Designing a minibinder for an alphaproteobacterial metal-binding protein

The surface this binder covers is made mostly of strands and loops, with hydrophobic side chains lying among several arginines and a lysine. It belongs to a metal-binding protein from Alphaproteobacteria, possibly just one domain of that protein. All structures and binding effects here come from computation, not measurement.

Target sequence: MAGDPEVTLSICLRCRDGREQRDSDLAQRGGRRLANAIAAQFDASEAARLGVRLRGVNCMSQCKRPCVVALSGAGRFTYLFGDLDPASHRPEVLAVAAAYAQAEGGFLPRSARPRVLQAGILGRIPPFGFAGDLVEPLATTFSTQTEETCDP

Starting binder, 68 residues: MSRSREAYIAWVYDEERGEVIVFVVARDGEILRSYELPASSEEEAREIARRVARELGHEVYPDVVERD

The predicted pose of the binder on its target:
């Protein structure tokens, strides 16, 4: 069987998009509705064909720009996107997941993303060990052994 | 206090909101946690991120690219 997928699409299940019913404990949060919408089409999608793994998660951000998804993979940039509408943005999420899987190093320039994900970017995180202009290493290079005599 | 798995801290300063978002990121790129904390400048945001990293066991600290 082919090896594990290199790319994961993670959907925050806890996001509230403001459409939840106030007097119902059973109201689904926007994040779960987005996850359900994506999951319903995922197996037939280009992203799935390219080996993207789909999962729900509980803790990516405070969801102040709901709904939120992330794209990640070892050695790749990690993207965090918000402002997603569970009712209408499934196509854009699936499209960007497919593009990310095909992008070298997981890097998606702004013009390679659907319009809602151009404005809805919350973070672009370099992979661990990335040495480009975007990164300044701190702790291990910065702290020799003088950081503190306070660790006696 | 228990240690987390190996991770690093990334952060972004949102000037319009006066906040820093601090991410705890696994070495394979998975976002494990995030925090939204008040910050009134990029320098303060960086210092907050450094403090969070120190409290979590001094993981490697790349600067985070803000929105495009």
């Amino acid at each position: 069987m082919a090896g594990d997928p290199e790319v994961t699409l993670s959907i925050c299940l806890r996001c509230r998009d403001g459409r939840e019913q106030r007097d119902s404990d059973l109201a689904q949060r926007g994040g779960r509705r987005l996850a359900n919408a994506i999951a319903a089409q995922f197996d037939a999608s280009e992203a799935a064909r390219l080996g993207v793994r789909l999962r729900g998660v509980n803790c990516m951000s405070q969801c102040k720009r709901p709904c939120v998804v992330a794209l990640s993979g070892a050695g790749r940039f990690t993207y965090l996107f918000g402002d997603l509408d569970p009712a209408s943005h499934r196509p854009e999420v699936l499209a960007v997941a497919a593009a990310y899987a095909q992008a070298e190093g997981g890097f998606l320039p702004r013009s390679a993303r659907p319009r809602v994900l151009q404005a809805g970017i919350l973070g672009r995180i370099p992979p661990f060990g990335f040495a480009g202009d975007l990164v300044e290493p701190l702790a291990t290079t910065f702290s020799t052994q003088t950081e503190e005599t306070c660790d006696p | 206090m228990s240690r987390s798995r190996e991770a690093y801290i990334a952060w972004v300063y949102d000037e319009e909101r006066g906040e820093v978002i601090v991410f705890v990121v696994a070495r394979d790129g998975e976002i494990l946690r995030s925090y939204e904390l008040p910050a009134s400048s990029e320098e303060e945001a960086r210092e907050i991120a450094r403090r969070v990293a120190r409290e979590l066991g001094h993981e490697v600290y790349p600067d985070v690219v803000e929105r495009d």

Each variant is made from, and compared with, the best design so far, called the template. Edited residues always belong to the binder.

1. What happens with leucine in place of Gly29, valine in place of Leu32 and histidine in place of Ser34? Result: The variant ranks far worse and is set aside. In the template, the backbone of loop residue Gly29 hydrogen-bonds to target Thr78, Leu32 grazes target Cys59, and Ser34 hydrogen-bonds to the backbone of target Met60. The variant has no reliable pose. Glycine can adopt backbone angles unfavorable for leucine, but any of the edits could be responsible.

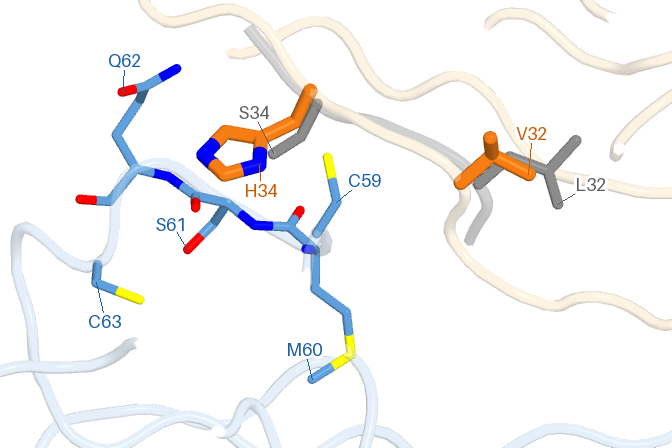
Histidine for Ser34 and valine for Leu32, overlaid on the template's pose near target Cys59, Met60 and Ser61, with old side chains gray, new ones orange and target residues blue. Dashes in these pictures mark polar contacts in a single prediction; the text counts only contacts that most of the models share.

2. How does asparagine in place of Glu30 fare? Result: It is expected to reduce affinity, so Glu30 stays. This loop glutamate lies against target Arg55 and forms a salt bridge with it. Asparagine, shorter and neutral, instead hydrogen-bonds to target Ser72, and the binder shifts. The new bond apparently cannot repay the lost charge pair.

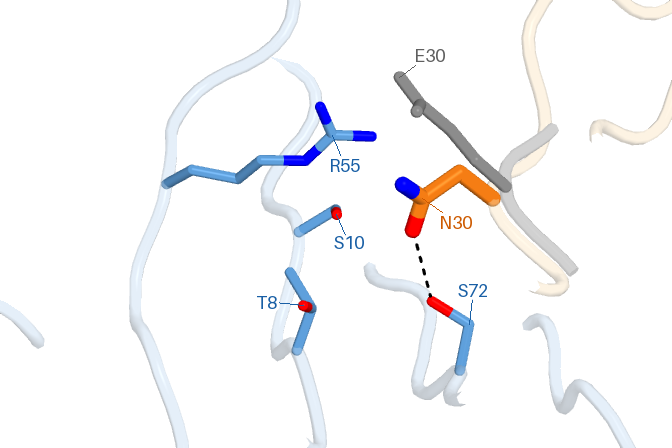
Asparagine for Glu30, with target Arg55 and Ser72.

3. What follows from threonine in place of Glu19, asparagine in place of Phe23 and proline in place of Arg27? Result: The variant is predicted to bind worse and is dropped. On the second strand, Glu19 pairs with target Lys64 and Phe23 rests on target Leu80 and Ile125, while loop residue Arg27 meets target Phe128. With a charge and an aromatic ring removed and a loop constrained, no dependable pose emerges, and the effects cannot be separated.

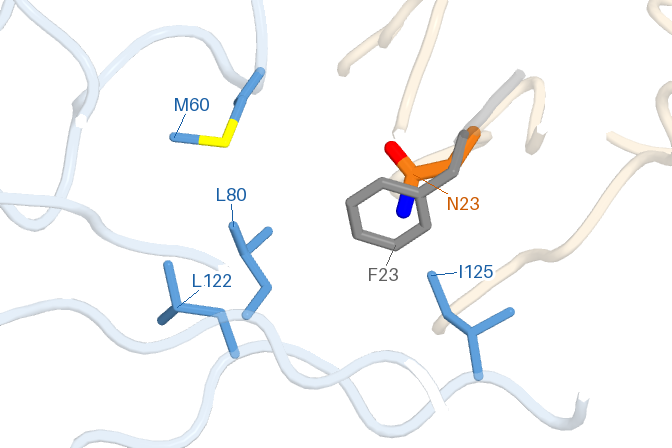
Asparagine for Phe23, overlaid on the template's pose near target Leu80 and Ile125.

4. What about serine in place of Ala10, with proline in place of Arg27? Result: This pair ranks far worse, leaving the template unchanged. Ala10, on the first strand, sits against target Ile125, where a hydroxyl would find a hydrophobic neighbor. Proline may also distort the loop by target Phe128. Neither edit is tested alone, and the variant's placement is uncertain.

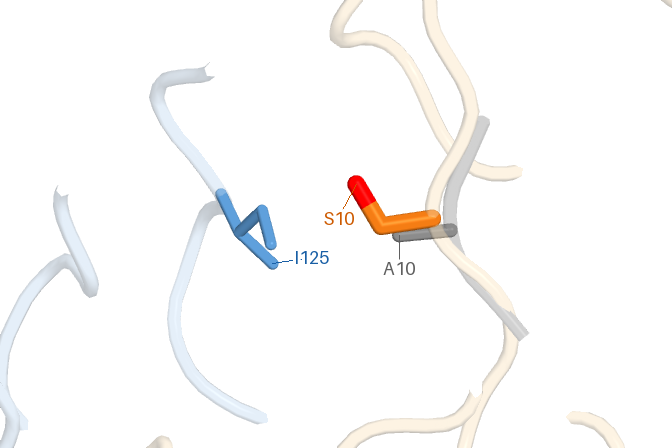
Serine for Ala10, overlaid on the template's pose beside target Ile125.

5. What do threonine in place of Ser34, leucine in place of Pro62 and alanine in place of Val65 do together? Result: The variant is expected to be a stronger binder and becomes the template. All three positions actually loosen their contacts: Thr34 lacks serine's bond to target Met60, Leu62 only brushes target Val135 and its neighbors, and Ala65 loses valine's backbone bond to target Arg124. As the binder shifts, its Phe23 reaches target Gly123 and its Arg50 pairs with target Glu136, while its Asp68 leaves target Arg110 and Arg113. The gain may come from this repositioning, with no single edit creditable.

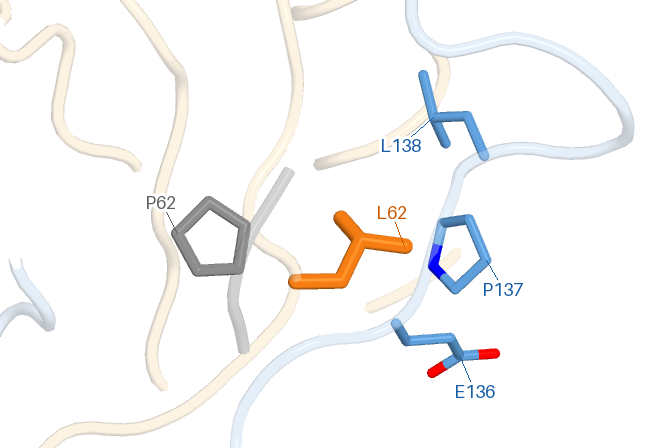
Leucine for Pro62, with the old binder overlaid on the new pose near target Glu136, Pro137 and Leu138.

6. Does asparagine in place of His58 make a difference? Result: It ranks about the same and is not kept. This loop histidine has no consistent target partner. Asparagine lies against target Phe142, and in the shifted pose binder Thr34 bonds to the backbone of target Met60. New contacts do not necessarily improve a design.

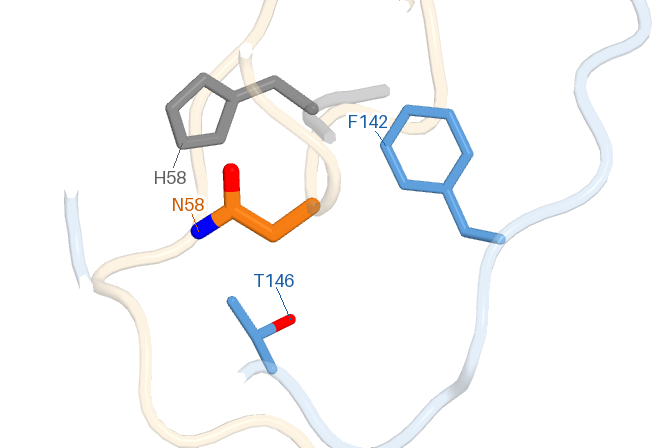
Asparagine for His58, with the old binder overlaid on the new pose near target Phe142 and Thr146.

7. What comes of lysine in place of Val25, aspartate in place of Glu59 and alanine in place of Leu62? Result: Binding is predicted to be far worse, and the template stands. Val25, on the second strand, contacts target Ile125, whereas Glu59 and Leu62 only skim the target. No trustworthy pose is found. A charge pressed against isoleucine is a plausible cause, though it is not isolated.

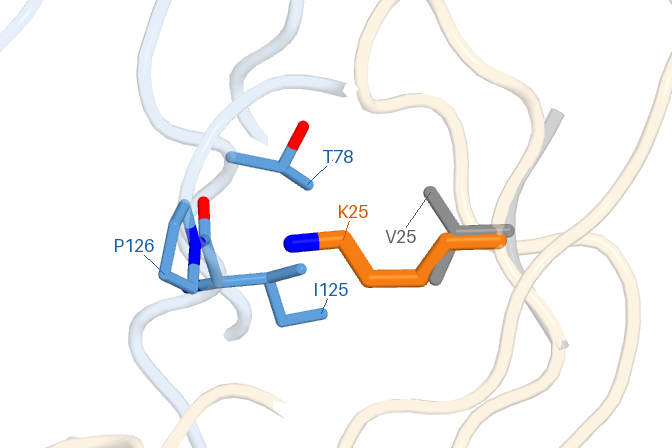
Lysine for Val25, overlaid on the template's pose near target Thr78, Ile125 and Pro126.

8. How does the binder respond to leucine in place of Arg27 and valine in place of Asp63? Result: It ranks far better, and both edits enter the template. Leu27 keeps arginine's contact with target Phe128, without the charge. On the fourth strand, Asp63 hardly reached target Leu134, but Val63 settles against target Pro126. Binder Ile31, Thr34 and Glu36 also gain contacts with target Met60 and Gln62. Nonpolar side chains seem to suit this hydrophobic loop, although each edit's share is unknown.

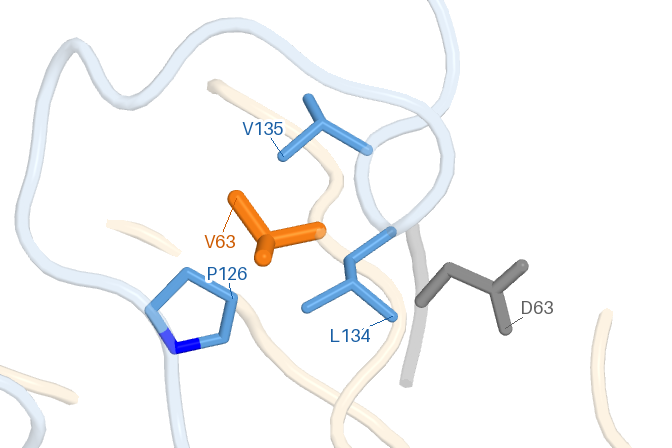
Valine for Asp63, with the old binder overlaid on the new pose near target Pro126, Leu134 and Val135.

9. What is the effect of proline in place of Val25? Result: A weaker binder is expected, so valine remains. Proline retains only a glancing contact with target Ile125, and it lacks the backbone NH that strands use to pair. Despite new contacts elsewhere, binder Ile31 loses target Met60 and binder Glu36 loses target Gln62. Both packing and strand geometry may suffer.

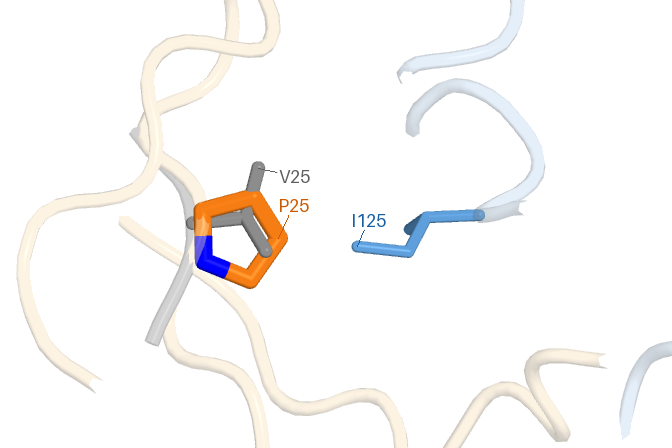
Proline for Val25, beside target Ile125.

10. Where do alanine in place of Leu27 and serine in place of Arg54 leave the design? Result: It ranks worse, and neither edit is retained. Ala27 still meets target Phe128 but offers less hydrophobic surface. Arg54, on the second helix, only grazed target Thr144, and serine finds no lasting partner. Binder Ile31 also loses target Met60. The smaller residue at 27 is a reasonable but unproven explanation.

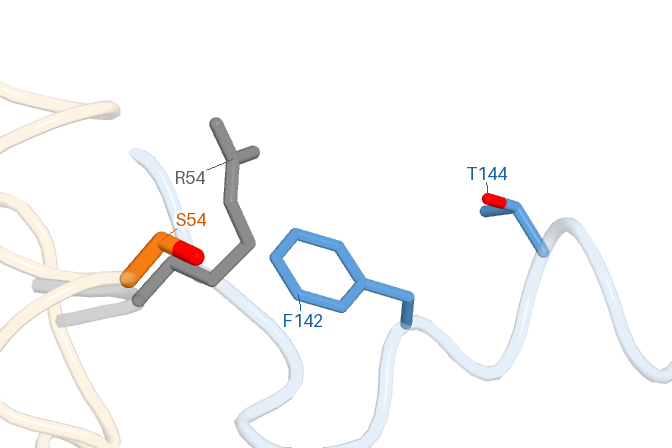
Serine for Arg54, with target Phe142 and Thr144.

11. What happens with aspartate in place of Tyr8, alanine in place of Arg54 and valine in place of Ala65? Result: The edits are expected to reduce affinity greatly and are discarded. Tyr8, on the first strand, lies against target Ile125 and Phe128 and hydrogen-bonds to the backbone of target Pro126 and Phe128. Aspartate keeps only the packing against Phe128. Ala54 makes no steady contact, and Val65 loses the contact alanine now has with target Ile125. Losing tyrosine probably matters, but Val65 may contribute too.

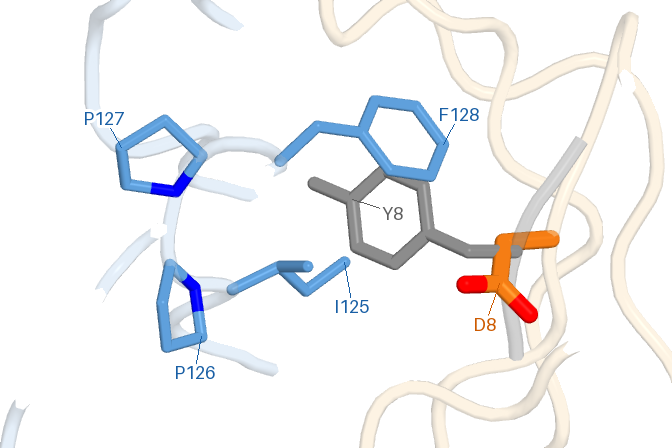
Aspartate for Tyr8, with target Ile125, Pro126, Pro127 and Phe128.

12. How does leucine in place of Ala65 compare? Result: It is predicted to bind worse, so alanine stays. In this loop near the binder's end, alanine fits against target Ile125, whereas leucine contacts target Gly123 instead. The space beside Ile125 seems too small for the larger side chain.

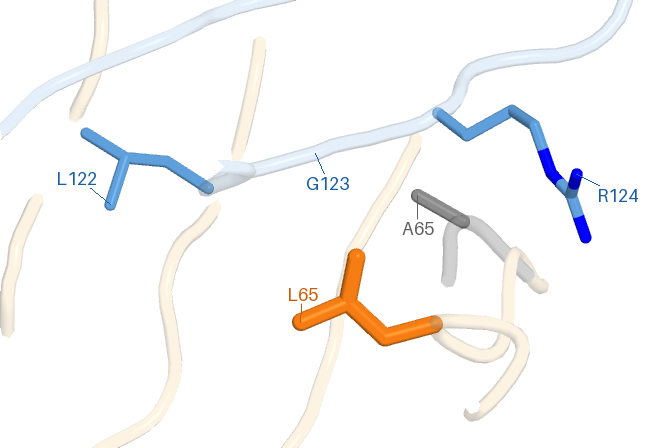
Leucine for Ala65, with the old binder overlaid on the new pose near target Leu122, Gly123 and Arg124.

13. And aspartate in place of Glu66? Result: This edit is expected to enhance affinity and is carried forward. Both acids hold target Arg124 through packing, a salt bridge and a backbone-to-backbone hydrogen bond. Aspartate gives up contact with target Leu134, and binder Glu36 loses its bond to target Gln62. The contacts do not explain the gain, though a shorter side chain may have less freedom to lose on binding.

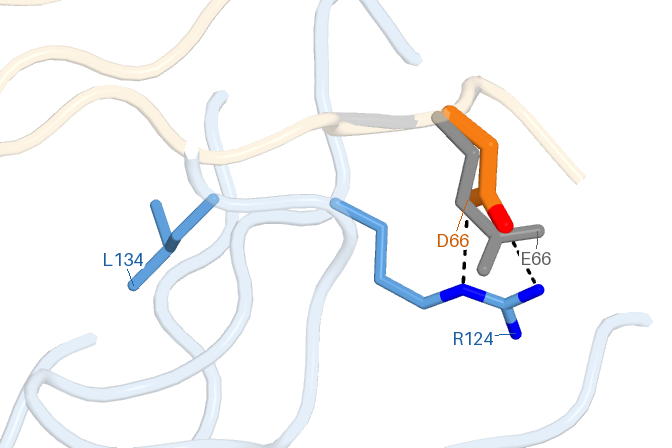
Aspartate for Glu66, with target Arg124 and Leu134.

14. What do isoleucine in place of Ala65 and histidine in place of Arg67 bring? Result: The variant ranks far worse, and the template holds. Ile65 moves from target Ile125 to Leu122 and Gly123. Arg67 lay along target Ile121 and Leu122, despite the like charge of target Arg65 nearby, while histidine scarcely reaches Ile121. Binder Asp66 also loses its backbone bond to target Arg124. Either edit could be unseating the tail.

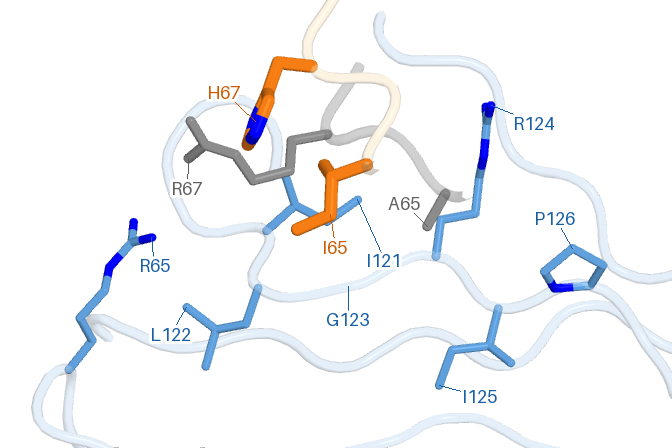
Isoleucine for Ala65 and histidine for Arg67, with target Arg65 and the stretch from Ile121 to Pro126.

15. Does alanine in place of Val12 matter? Result: The variant is expected to be a weaker binder and is not adopted. Both residues make only slight contact with target Leu122, so the contacts leave this unexplained. Valine favors strands more than alanine does and may support the binder's first strand.

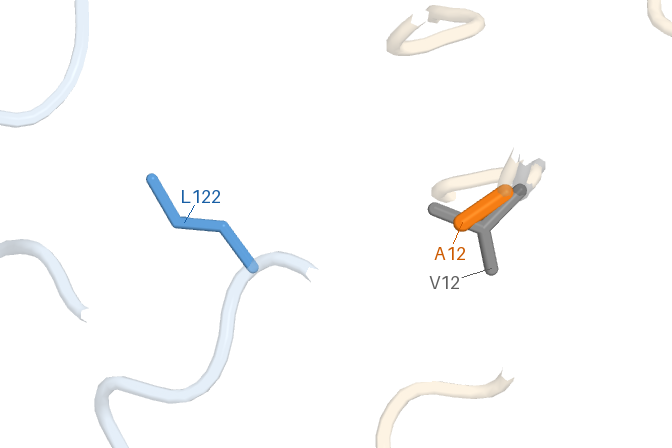
Alanine for Val12, with the old binder overlaid on the new pose beside target Leu122.

16. What about histidine in place of Ala65? Result: It is predicted to bind far worse, and alanine is kept. Histidine loses target Ile125 and only brushes Leu134. The binder's tail rearranges: Asp66 loses its backbone bond to target Arg124 and Arg67 leaves target Leu122, while Asp68 makes new arginine contacts. As with leucine, bulk appears to be the problem.

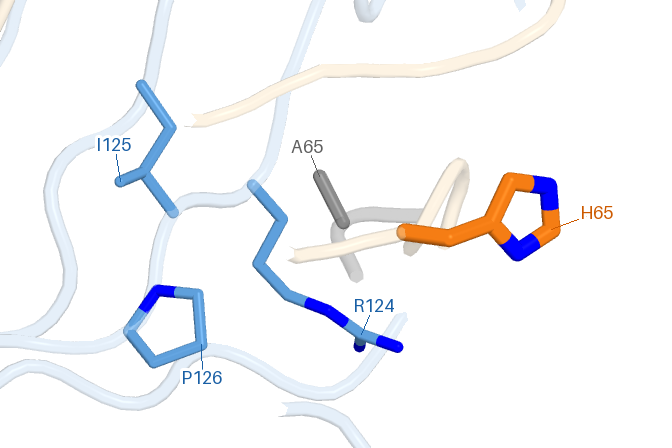
Histidine for Ala65, with target Arg124, Ile125 and Pro126.

17. What follows from proline in place of Asp66? Result: It ranks far worse, so Asp66 remains. Proline has neither a charge nor a backbone NH, and only a faint contact with target Arg124 survives. Losing the salt bridge and backbone bond together probably explains the drop.

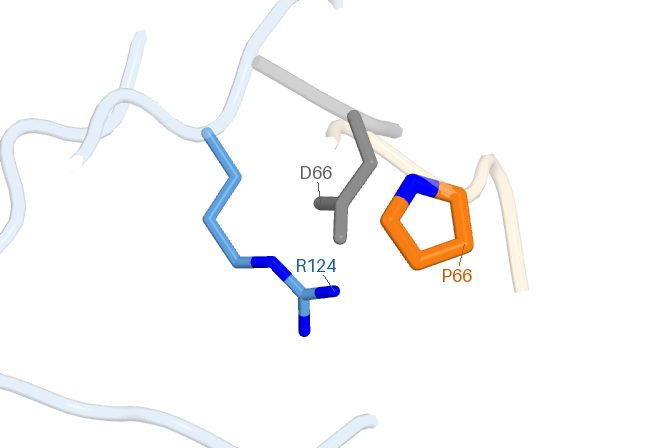
Proline for Asp66, beside target Arg124.

The best design carries Leu27, Thr34, Leu62, Val63, Ala65 and Asp66, from variants 5, 8 and 13. It ranks far better than the start, and its interface is predicted with confidence.

Final binder: MSRSREAYIAWVYDEERGEVIVFVVALDGEILRTYELPASSEEEAREIARRVARELGHEVYLVVADRD

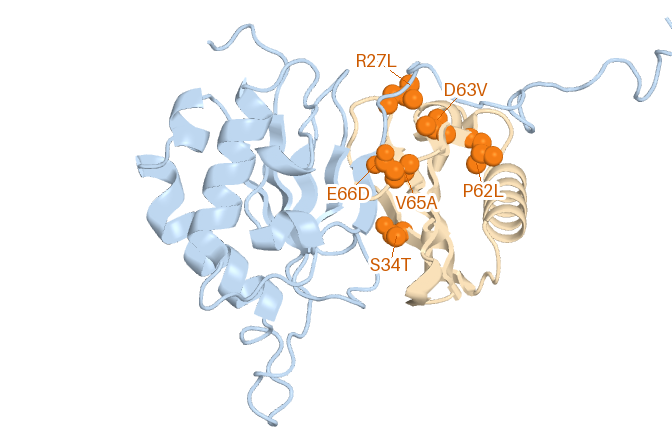
The final complex, with the target pale blue, the binder pale orange and side chains that differ from the start as orange spheres.

What does this target want? The predictions favor hydrophobic cover for its Ile125, Pro126 and Phe128. Binder Tyr8, Ala10, Phe23, Val25 and Ile31 gather around Ile125, with Tyr8 also bonding to the target backbone, while Val63 meets Pro126 and Leu27 meets Phe128. Position 65 does best small, as alanine, and position 12 prefers valine to alanine.

Around this patch, the predictions favor acids facing the target's basic residues: binder Glu30 at Arg55, and binder Asp66 at Arg124, with its backbone bond intact. Binder Glu19 pairs similarly with target Lys64, though it is never tested alone. The edits to avoid are bulky residues at 65, proline at 25 or 66, and loss of the acid at 30. Polar or charged replacements around target Ile125 also fare poorly, although that evidence comes mostly from combined edits.